A binder at this site has to cover a small hydrophobic patch while satisfying the glutamate side chains and exposed backbone around it, polar groups that are costly to strip of water without a new partner. The target is a Knr4/Smi1-like domain-containing protein from Pseudomonadota, and the binder is a nanobody.

Target sequence: MPFNLSEEQLAQTEEELGAKLPHEYREAMKLDNGGEASTEEDDWEFYPIKDTSDRERLSSTCNHIINETESCKGFGNFPEEAVAIASNGLGDQMIFIKESEHFLKGVFLWLHETGELQELAATFNEIEKL

Starting nanobody: EVQLLESGGGEVQPGGSLRLSCAASGFTFSRSYMSWYRQAPGKQREWVSTISINGNTKYAESVKGRFTISRDNAKNTLYLQMSSLRAEDTAVYYCAKTYIIDGRPSEEYASWGQGTLVTVKP

Computed backbone of the complex, before any changes:
């Protein structure tokens, strides 16, 4: 069940990541923590942002972007700077790329079999979140 | 924080050989795609070669069979062995930390070294 997300909870994840997430993604997740999107080739399920404000939210966000990113790093070809934000259910990931203290604005597809990337959008605002 | 330092450039006769090195720091070298690019005077920078995380290599057609890219993950070092050098290989050679986006190394998202000059005498 999707929930709103507080700025405080989002900031806690950003502190763990070491950078603020792209603005358009932040606003989308604050309105609907999780949800779905469509791109030209795939349907996507967003991982939530961790929400510790109550027991139900904590339980419902255990598959949050930090945990799912760490799982993806178990694959040797997942980029060290990448953060996985959604899955297409086939093993591929929608990612942001962290560079130093900020995230690049682009949204990328990571192809799990090859480790190659495709650009899905120049900014998150171009992603059709449902 | 990404730091790339190229070395090994110099002057060489046609048909000669050089080995370029690139010392890397500030990122996880072993989990990054690495590339060489070059820029001749008055020309746009062009891709030369890429080596993947797993060691797979790709080359521009103009250098295929003459240049060999390699990496030493224990030393965080990228190499370019150049042989059968020609005058048209004269350029500043850049080491780059790159991503493969849409099947090609992306210059937009690359981190660059300062370059090392290779001059093949006419």
């Amino acid at each position: 069940m999707p929930f709103n997300l507080s700025e405080e909870q989002l900031a806690q994840t950003e502190e763990e990541l070491g950078a603020k997430l792209p603005h358009e993604y932040r606003e989308a997740m604050k309105l609907d923590n999780g949800g779905e999107a469509s791109t030209e080739e795939d349907d996507w399920e967003f991982y939530p942002i961790k929400d510790t404000s109550d027991r139900e939210r904590l339980s419902s966000t255990c598959n949050h972007i930090i945990n799912e990113t760490e799982s993806c790093k178990g694959f040797g070809n997942f980029p060290e700077e990448a953060v996985a934000i959604a899955s297409n259910g086939l093993g591929d990931q929608m990612i942001f790329i962290k560079e130093s203290e900020h995230f690049l604005k682009g949204v990328f597809l990571w192809l799990h079999e090859t480790g190659e990337l495709q650009e899905l959008a120049a900014t998150f605002n171009e992603i059709e979140k449902l | 924080e990404v730091q790339l330092l190229e070395s090994g450039g110099g002057e060489v006769q046609p048909g000669g050989s050089l080995r370029l090195s690139c010392a890397a720091s500030g990122f996880t070298f072993s989990r990054s795609y690495m590339s060489w690019y070059r820029q001749a005077p008055g020309k746009q920078r062009e891709w030369v070669s890429t080596i993947s995380i797993n060691g797979n290599t790709k080359y521009a057609e103009s250098v295929k069979g003459r240049f060999t890219i390699s990496r030493d993950n224990a030393k965080n070092t990228l190499y370019l062995q150049m042989s059968s050098l020609r005058a048209e290989d004269t350029a500043v050679y850049y080491c780059a930390k790159t991503y493969i986006i849409d099947g090609r190394p992306s210059e937009e998202y690359a981190s660059w070294g300062q370059g090392t000059l290779v001059t093949v005498k006419p």

All structures and binding effects described here come from a predictive model, not from experiments. Numbering is sequential along each chain and follows no antibody scheme.

At the start, binder Tyr99, Ile101 and Tyr109 in CDR3 cover target Ile97, Leu104, Phe108 and Leu117. Binder Arg31 and Lys97 form salt bridges with target Glu80 and Glu81, respectively. Each trial is compared with the parent sequence, the best design up to that point.

## Trial 1: Positions 28, 53 and 100

Thr28Arg, Ile53Asp and Ile100His together weaken predicted binding. In the parent sequence, binder Thr28 rests against target Glu80, binder Ile100 grazes target Leu117, and binder Ile53 has no consistent partner. The variant cannot be placed reliably on the target, so no single substitution can be blamed, and none is kept.

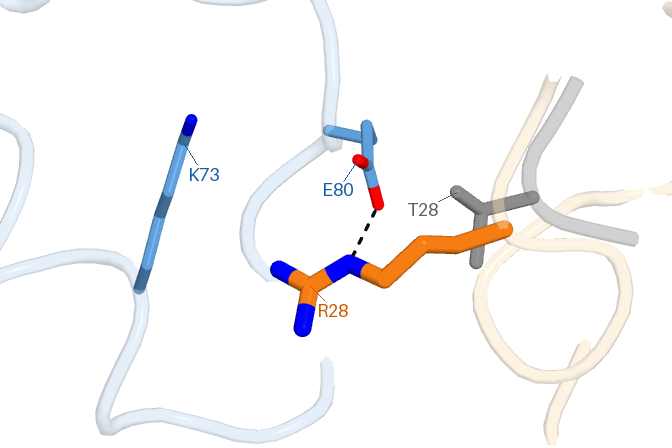
Thr28Arg is shown with the old side chain in gray, the new one in orange, and target Lys73 and Glu80 in blue. The close-ups each come from a single predicted structure, whose polar contacts are dashed; only those that persist from model to model count as bonds in the text.

## Trial 2: Position 54

Asn54Asp in CDR2 makes predicted binding stronger and is carried forward. Neither the amide nor the carboxylate makes a lasting contact with the target, so the contacts do not explain the gain.

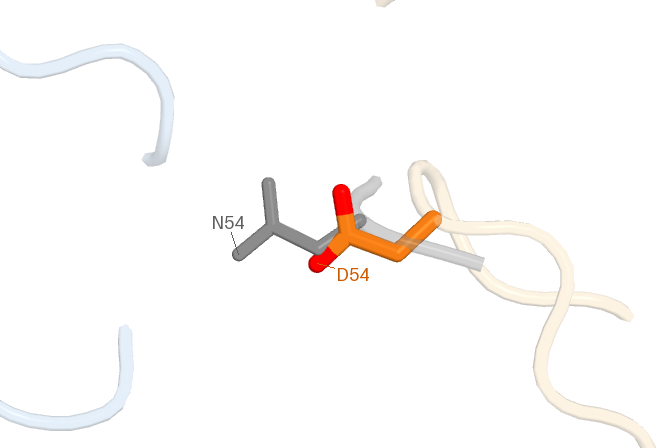
Asn54Asp is shown, with no target residue near enough to draw.

## Trial 3: Position 28

With Thr28Arg alone, predicted binding is weaker. The threonine only brushes target Glu80, and the arginine does no more with Glu80 and Lys73. Meanwhile binder Arg31 loses its salt bridge to target Glu80, and binder Tyr99 its hydrogen bond to target Glu99. A second long cation in CDR1 may disturb existing pairings without forming its own, and Thr28 stays.

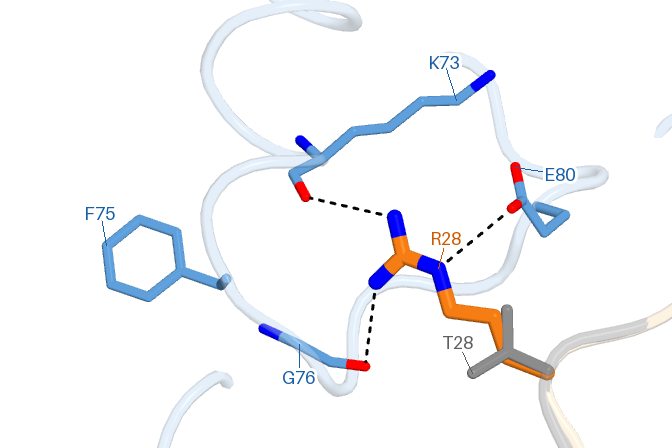
Thr28Arg appears by target Lys73, Phe75, Gly76 and Glu80, with the old binder laid onto the new pose.

## Trial 4: Position 32

Ser32Tyr gives much stronger predicted binding and joins the parent sequence. Where the serine has no steady contact, the tyrosine lies against target Pro79 and Glu81 and hydrogen bonds to Glu81 and the Glu80 backbone.

The rest of CDR1 engages too. Binder Thr28 gains a backbone hydrogen bond to target Glu80, and binder Arg31 trades its salt bridge for hydrogen bonds to the backbone of target Lys73 and Phe75. Binder Tyr99 lets go of target Glu99. The ring probably fills a space that serine cannot reach, seating CDR1 against the target loop.

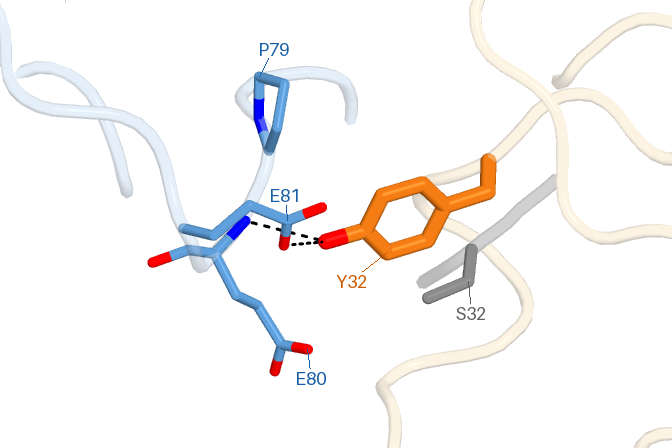
Ser32Tyr is shown with target Pro79, Glu80 and Glu81.

## Trial 5: Positions 33, 102 and 109

Tyr33Phe, Asp102Asn and Tyr109Leu leave predicted binding about the same. Without the hydroxyl, binder residue 33 loses hydrogen bonds to target Glu116 and the Thr114 backbone, but lies against Gly115 and Glu116. Binder Asn102 keeps the aspartate's hydrogen bonds, while binder Leu109 touches target Leu104 but no longer Phe108. The lost contacts may be dispensable, or the effects may cancel. The set is not adopted.

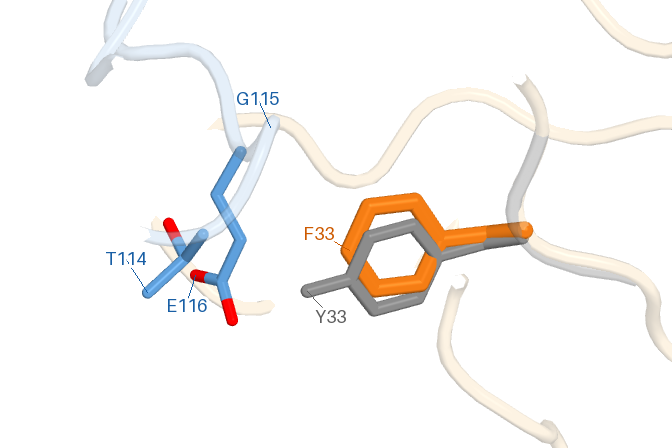
Tyr33Phe is shown beside target Thr114, Gly115 and Glu116.

## Trial 6: Position 102

Asp102Asn by itself makes little difference to predicted binding and is not kept. Both residues pair backbone to backbone with target Leu117 and hydrogen bond to the backbone of target Glu119. The amide removes a negative charge close to that glutamate, so the apparent repulsion probably costs little.

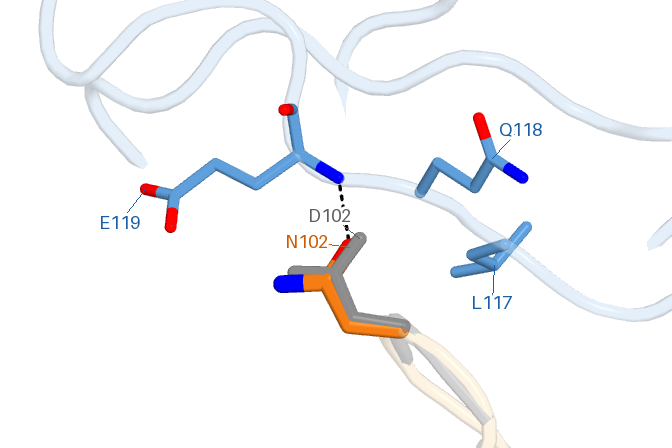
Asp102Asn is shown along target Leu117, Gln118 and Glu119.

## Trial 7: Position 102

Predicted binding becomes weaker with Asp102His. The histidine preserves both hydrogen bonds and adds packing against target Gln118 and Glu119, but neighbouring binder Ile101 comes off target Phe108. The bulkier ring may shift the loop, exchanging a useful hydrophobic contact for less useful ones with polar residues. Asp102 remains.

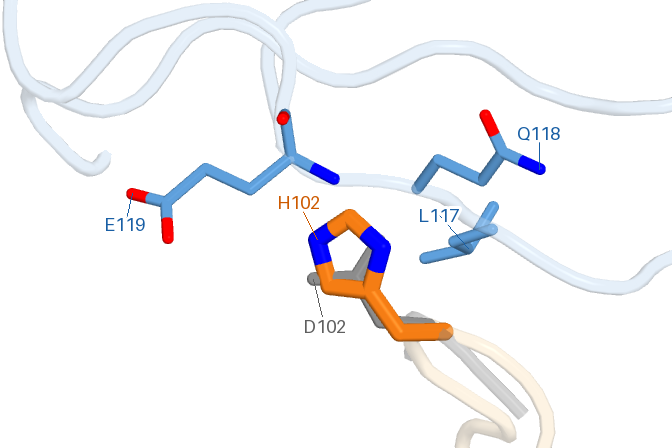
Asp102His is shown with target Leu117, Gln118 and Glu119.

## Trial 8: Position 100

Ile100Val leaves predicted binding essentially unchanged. Valine, one carbon smaller and still β-branched, keeps the packing against target Glu116 and the backbone pairing with target Leu117. Binder Tyr33 loses its hydrogen bond to target Glu116 at no evident cost. The extra carbon seems unnecessary, but the parent sequence stands.

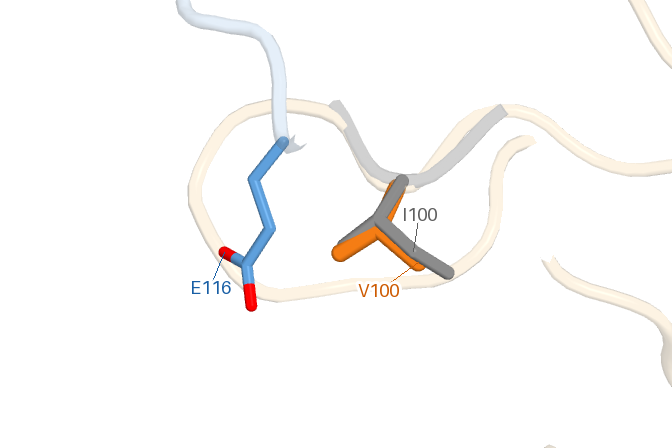
Ile100Val is shown next to target Glu116.

## Trial 9: Position 103

Gly103Tyr makes predicted binding much weaker and is discarded. The glycine scarcely reaches target Glu116, whereas the tyrosine hydrogen bonds to target Gln118, so the contacts alone do not account for the loss. CDR3 may need a backbone shape here that glycine adopts more easily.

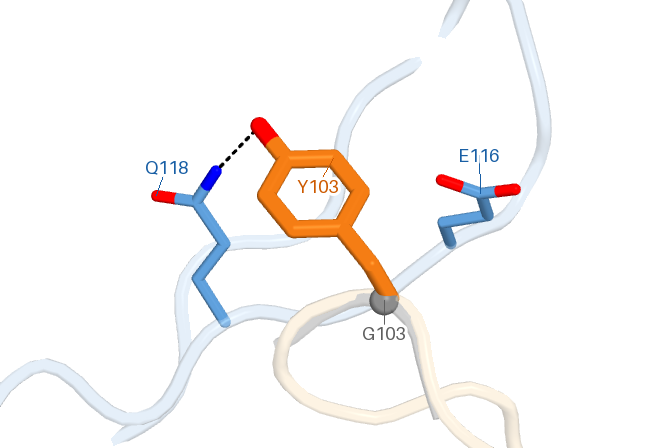
Gly103Tyr is shown with target Glu116 and Gln118.

## Trial 10: Position 109

Tyr109Trp weakens predicted binding, and the tyrosine is retained. Both rings sit against target Leu104 and Phe108, so the larger indole finds no new partner. It may fit less comfortably, though the contacts show no clear cause.

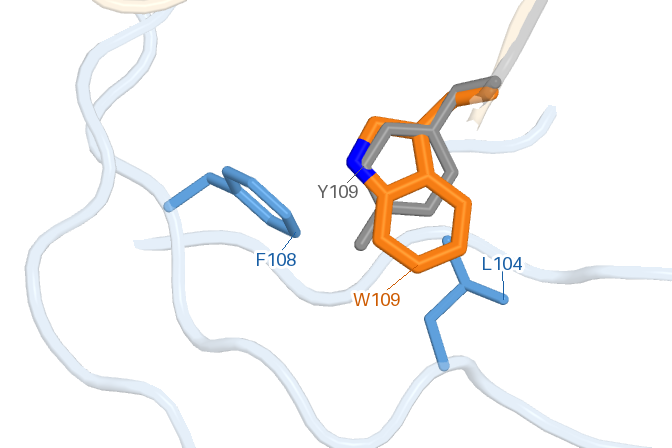
Tyr109Trp is shown against target Leu104 and Phe108.

## Trial 11: Positions 28, 97 and 103

Combining Thr28Phe, Lys97Glu and Gly103Lys gives far weaker predicted binding, with no dependable model of the complex. In the parent sequence, binder Thr28 hydrogen bonds to target Glu80, and binder Lys97 pairs with target Glu81. Reversing that lysine's charge plausibly turns attraction into repulsion, but losing the threonine hydroxyl or the flexible glycine could also contribute. All three are dropped.

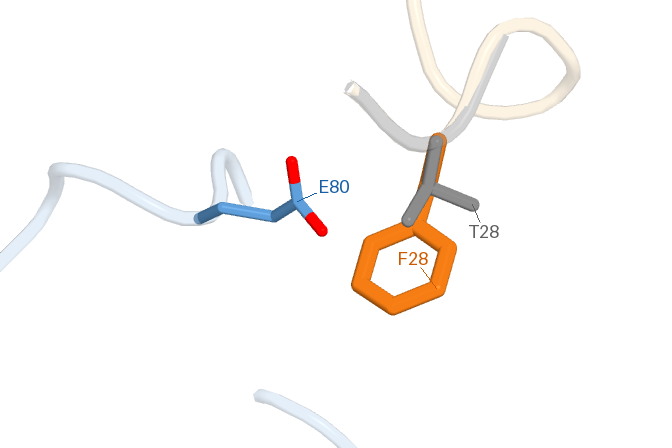
Thr28Phe appears by target Glu80, with the variant laid onto the earlier design's pose.

## Trial 12: Position 99

Predicted binding is much weaker after Tyr99Gly. The tyrosine spans target Pro79, Glu81, Ile97 and Leu117 and hydrogen bonds to Glu81, linking the acidic loop to the hydrophobic patch. Without it, the nanobody has no well-defined position on the target. This side chain appears to be a central anchor, and it stays.

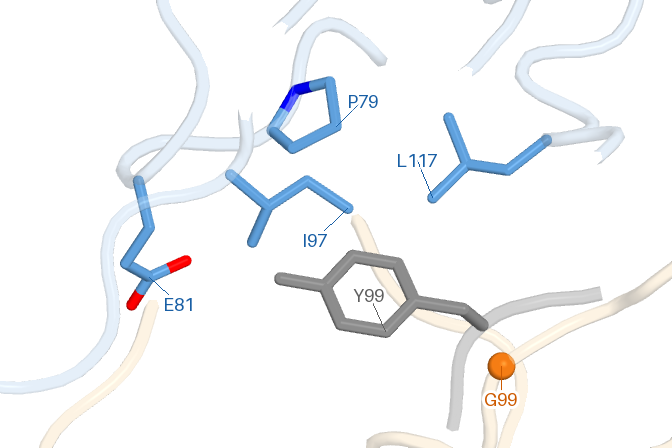
Tyr99Gly is shown among target Pro79, Glu81, Ile97 and Leu117.

## Trial 13: Positions 33, 53 and 100

Tyr33Phe, Ile53Pro and Ile100Val together strengthen predicted binding, and all are carried forward. Binder Phe33 gives up the tyrosine's hydrogen bonds and rests on target Gly115 and Glu116. Binder Pro53 meets target Asn77 as the isoleucine does, and binder Val100 preserves the contacts with target Glu116 and Leu117. Binder Arg31 stops packing against target Glu80.

These contacts offer no obvious reason for the gain. Proline might stiffen CDR2 in a suitable shape, and the other two substitutions have appeared in neutral trials, but Ile53Pro is not tested alone, so the credit belongs to the combination.

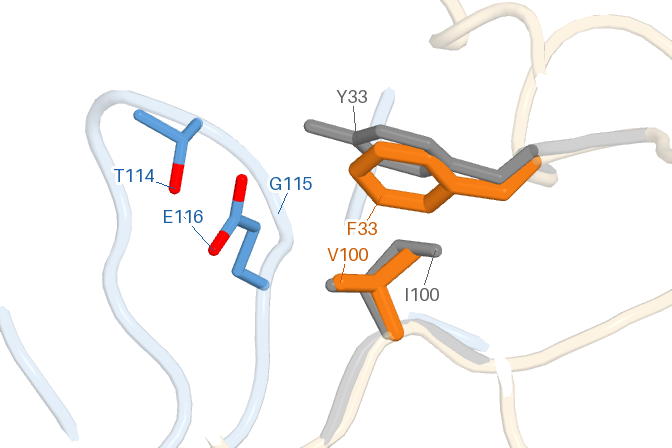
Tyr33Phe and Ile100Val are shown with target Thr114, Gly115 and Glu116.

## Trial 14: Positions 27, 31 and 109

With Phe27Glu, Arg31Tyr and Tyr109Thr, predicted binding is far weaker. Binder Glu27 brings negative charge near target Glu80 and Glu81. Binder Tyr31 touches target Gly76 and Asn77 but lacks the arginine's hydrogen bonds to the backbone of target Lys73, Phe75 and Phe78. Binder Thr109 loses target Phe108 and only skims Glu99 and Leu104, while binder Tyr32 no longer packs against target Glu81. Any of these changes could matter, and the set is rejected.

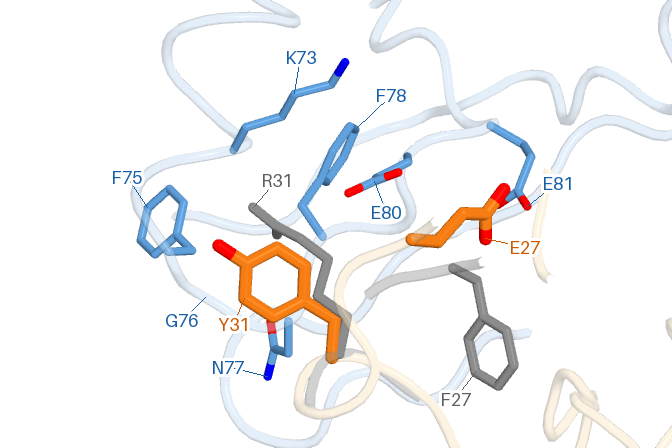
Arg31Tyr and Phe27Glu are shown with target Lys73, Phe75 through Phe78, Glu80 and Glu81.

## Trial 15: Positions 27, 99 and 103

Phe27Ser, Tyr99His and Gly103Asn weaken predicted binding greatly and are not kept. Binder His99 retains the hydrogen bond to target Glu81 and packing with Pro79 and Leu117, but falls short of target Ile97. Binder Ser27 loses a glancing contact with target Glu80. Binder Thr28 now leans on that glutamate without hydrogen bonding, and binder Arg31 regains its salt bridge to it. Binder Asn103, like glycine, hardly meets target Glu116. The smaller anchor, rearranged CDR1 and lost glycine are all possible causes.

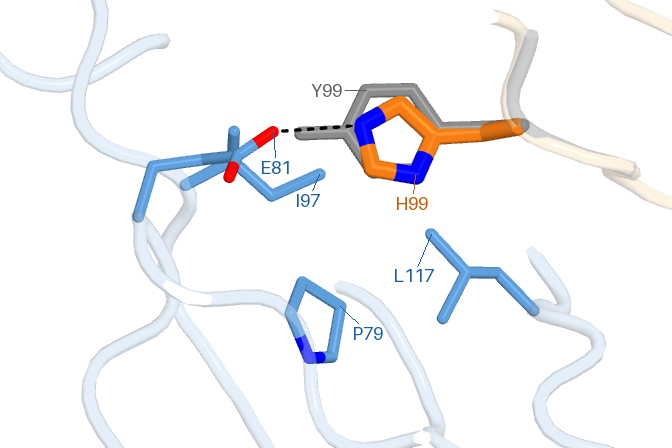
Tyr99His is shown among target Pro79, Glu81, Ile97 and Leu117.

## Trial 16: Position 101

Ile101Trp results in much weaker predicted binding. The indole still meets target Phe108 and Leu117 and adds Gln118, and binder Gly103 gains a backbone hydrogen bond to target Glu116. However, binder Asp102 loses its hydrogen bonds to target Leu117 and Glu119, and binder Tyr99 leaves target Ile97. The large ring probably levers CDR3 out of its fit along the target strand. Ile101 is retained.

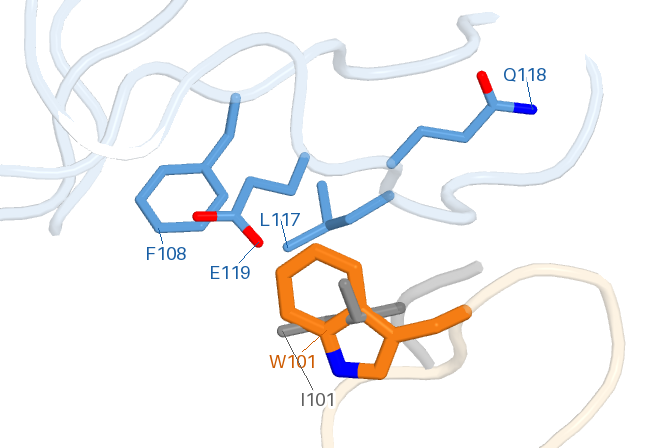
Ile101Trp is shown with target Phe108, Leu117, Gln118 and Glu119.

## Trial 17: Position 109

Predicted binding holds roughly level with Tyr109Arg. The arginine keeps contact with target Leu104, loses Phe108 and forms a salt bridge with target Glu99. The new charge pair may offset the lost aromatic packing, but the substitution is not adopted.

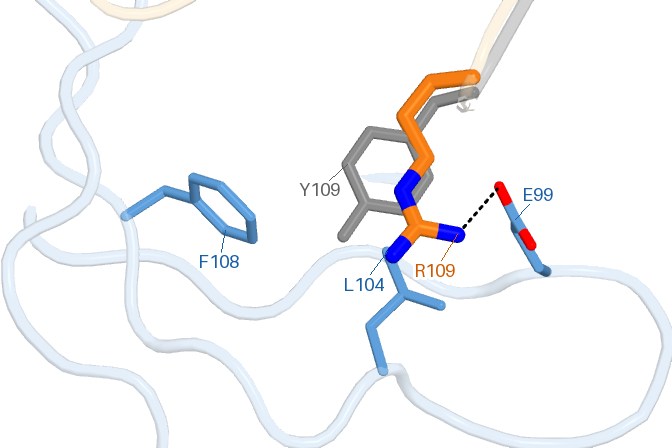
Tyr109Arg is shown near target Glu99, Leu104 and Phe108.

## Trial 18: Position 32

Tyr32Arg makes predicted binding weaker, so the tyrosine stays. The arginine forms a salt bridge with target Glu81 but gives up the ring's packing on Pro79 and Glu81 and its hydrogen bond to the Glu80 backbone. Binder Lys97 also loses its bridge to target Glu81, suggesting that the new cation merely takes over an occupied partner.

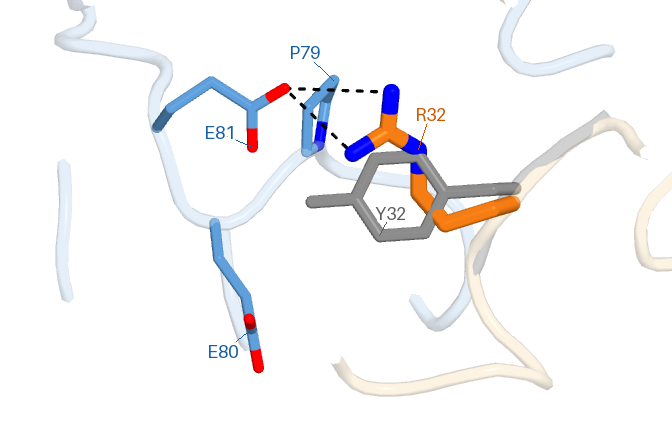
Tyr32Arg is shown with target Pro79, Glu80 and Glu81.

## The final design

The best design is the one from trial 13, carrying Ser32Tyr, Tyr33Phe, Ile53Pro, Asn54Asp and Ile100Val. Its predicted binding is much stronger than that of the starting nanobody, and its interface is modelled with confidence.

Final sequence: EVQLLESGGGEVQPGGSLRLSCAASGFTFSRYFMSWYRQAPGKQREWVSTISPDGNTKYAESVKGRFTISRDNAKNTLYLQMSSLRAEDTAVYYCAKTYVIDGRPSEEYASWGQGTLVTVKP

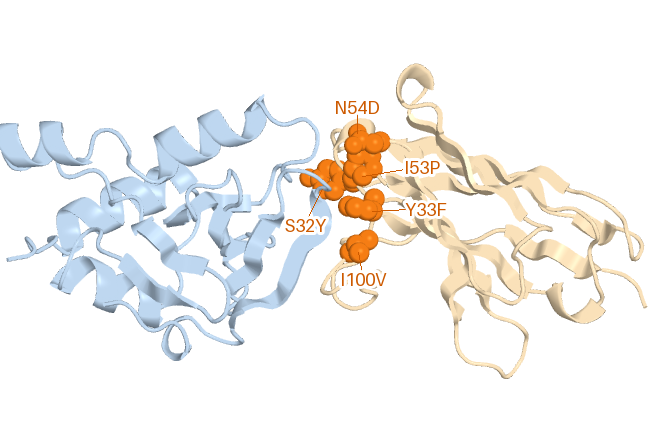
The final complex is shown with the target in pale blue, the binder in pale orange, and side chains that differ from the start as orange spheres.

## What this target wants from a binder

The predictions favor tyrosines at binder positions 32 and 99, each combining packing against target Pro79 with a hydrogen bond to target Glu81. Around them, binder Thr28, Arg31 and Lys97 supply polar partners for the target loop's backbone and carboxylates. Along the target strand, the models favor compact β-branched residues at binder positions 100 and 101, aspartate or asparagine at 102, and glycine at 103, an arrangement that preserves backbone pairing with target Leu117.

Binder position 109 is more permissive, accepting tyrosine or arginine against target Leu104, though tryptophan does less well. Binder Asp54 is favored without a steady contact, and Phe33, Pro53 and Val100 are favored as a group.

The predictions argue against shrinking binder Tyr99, placing bulky rings at 101 to 103 and, less certainly, bringing acids near target Glu80 and Glu81. They also disfavor arginine at binder positions 28 and 32: on this acidic surface, a side chain that fits and hydrogen bonds is predicted to do more than an added positive charge.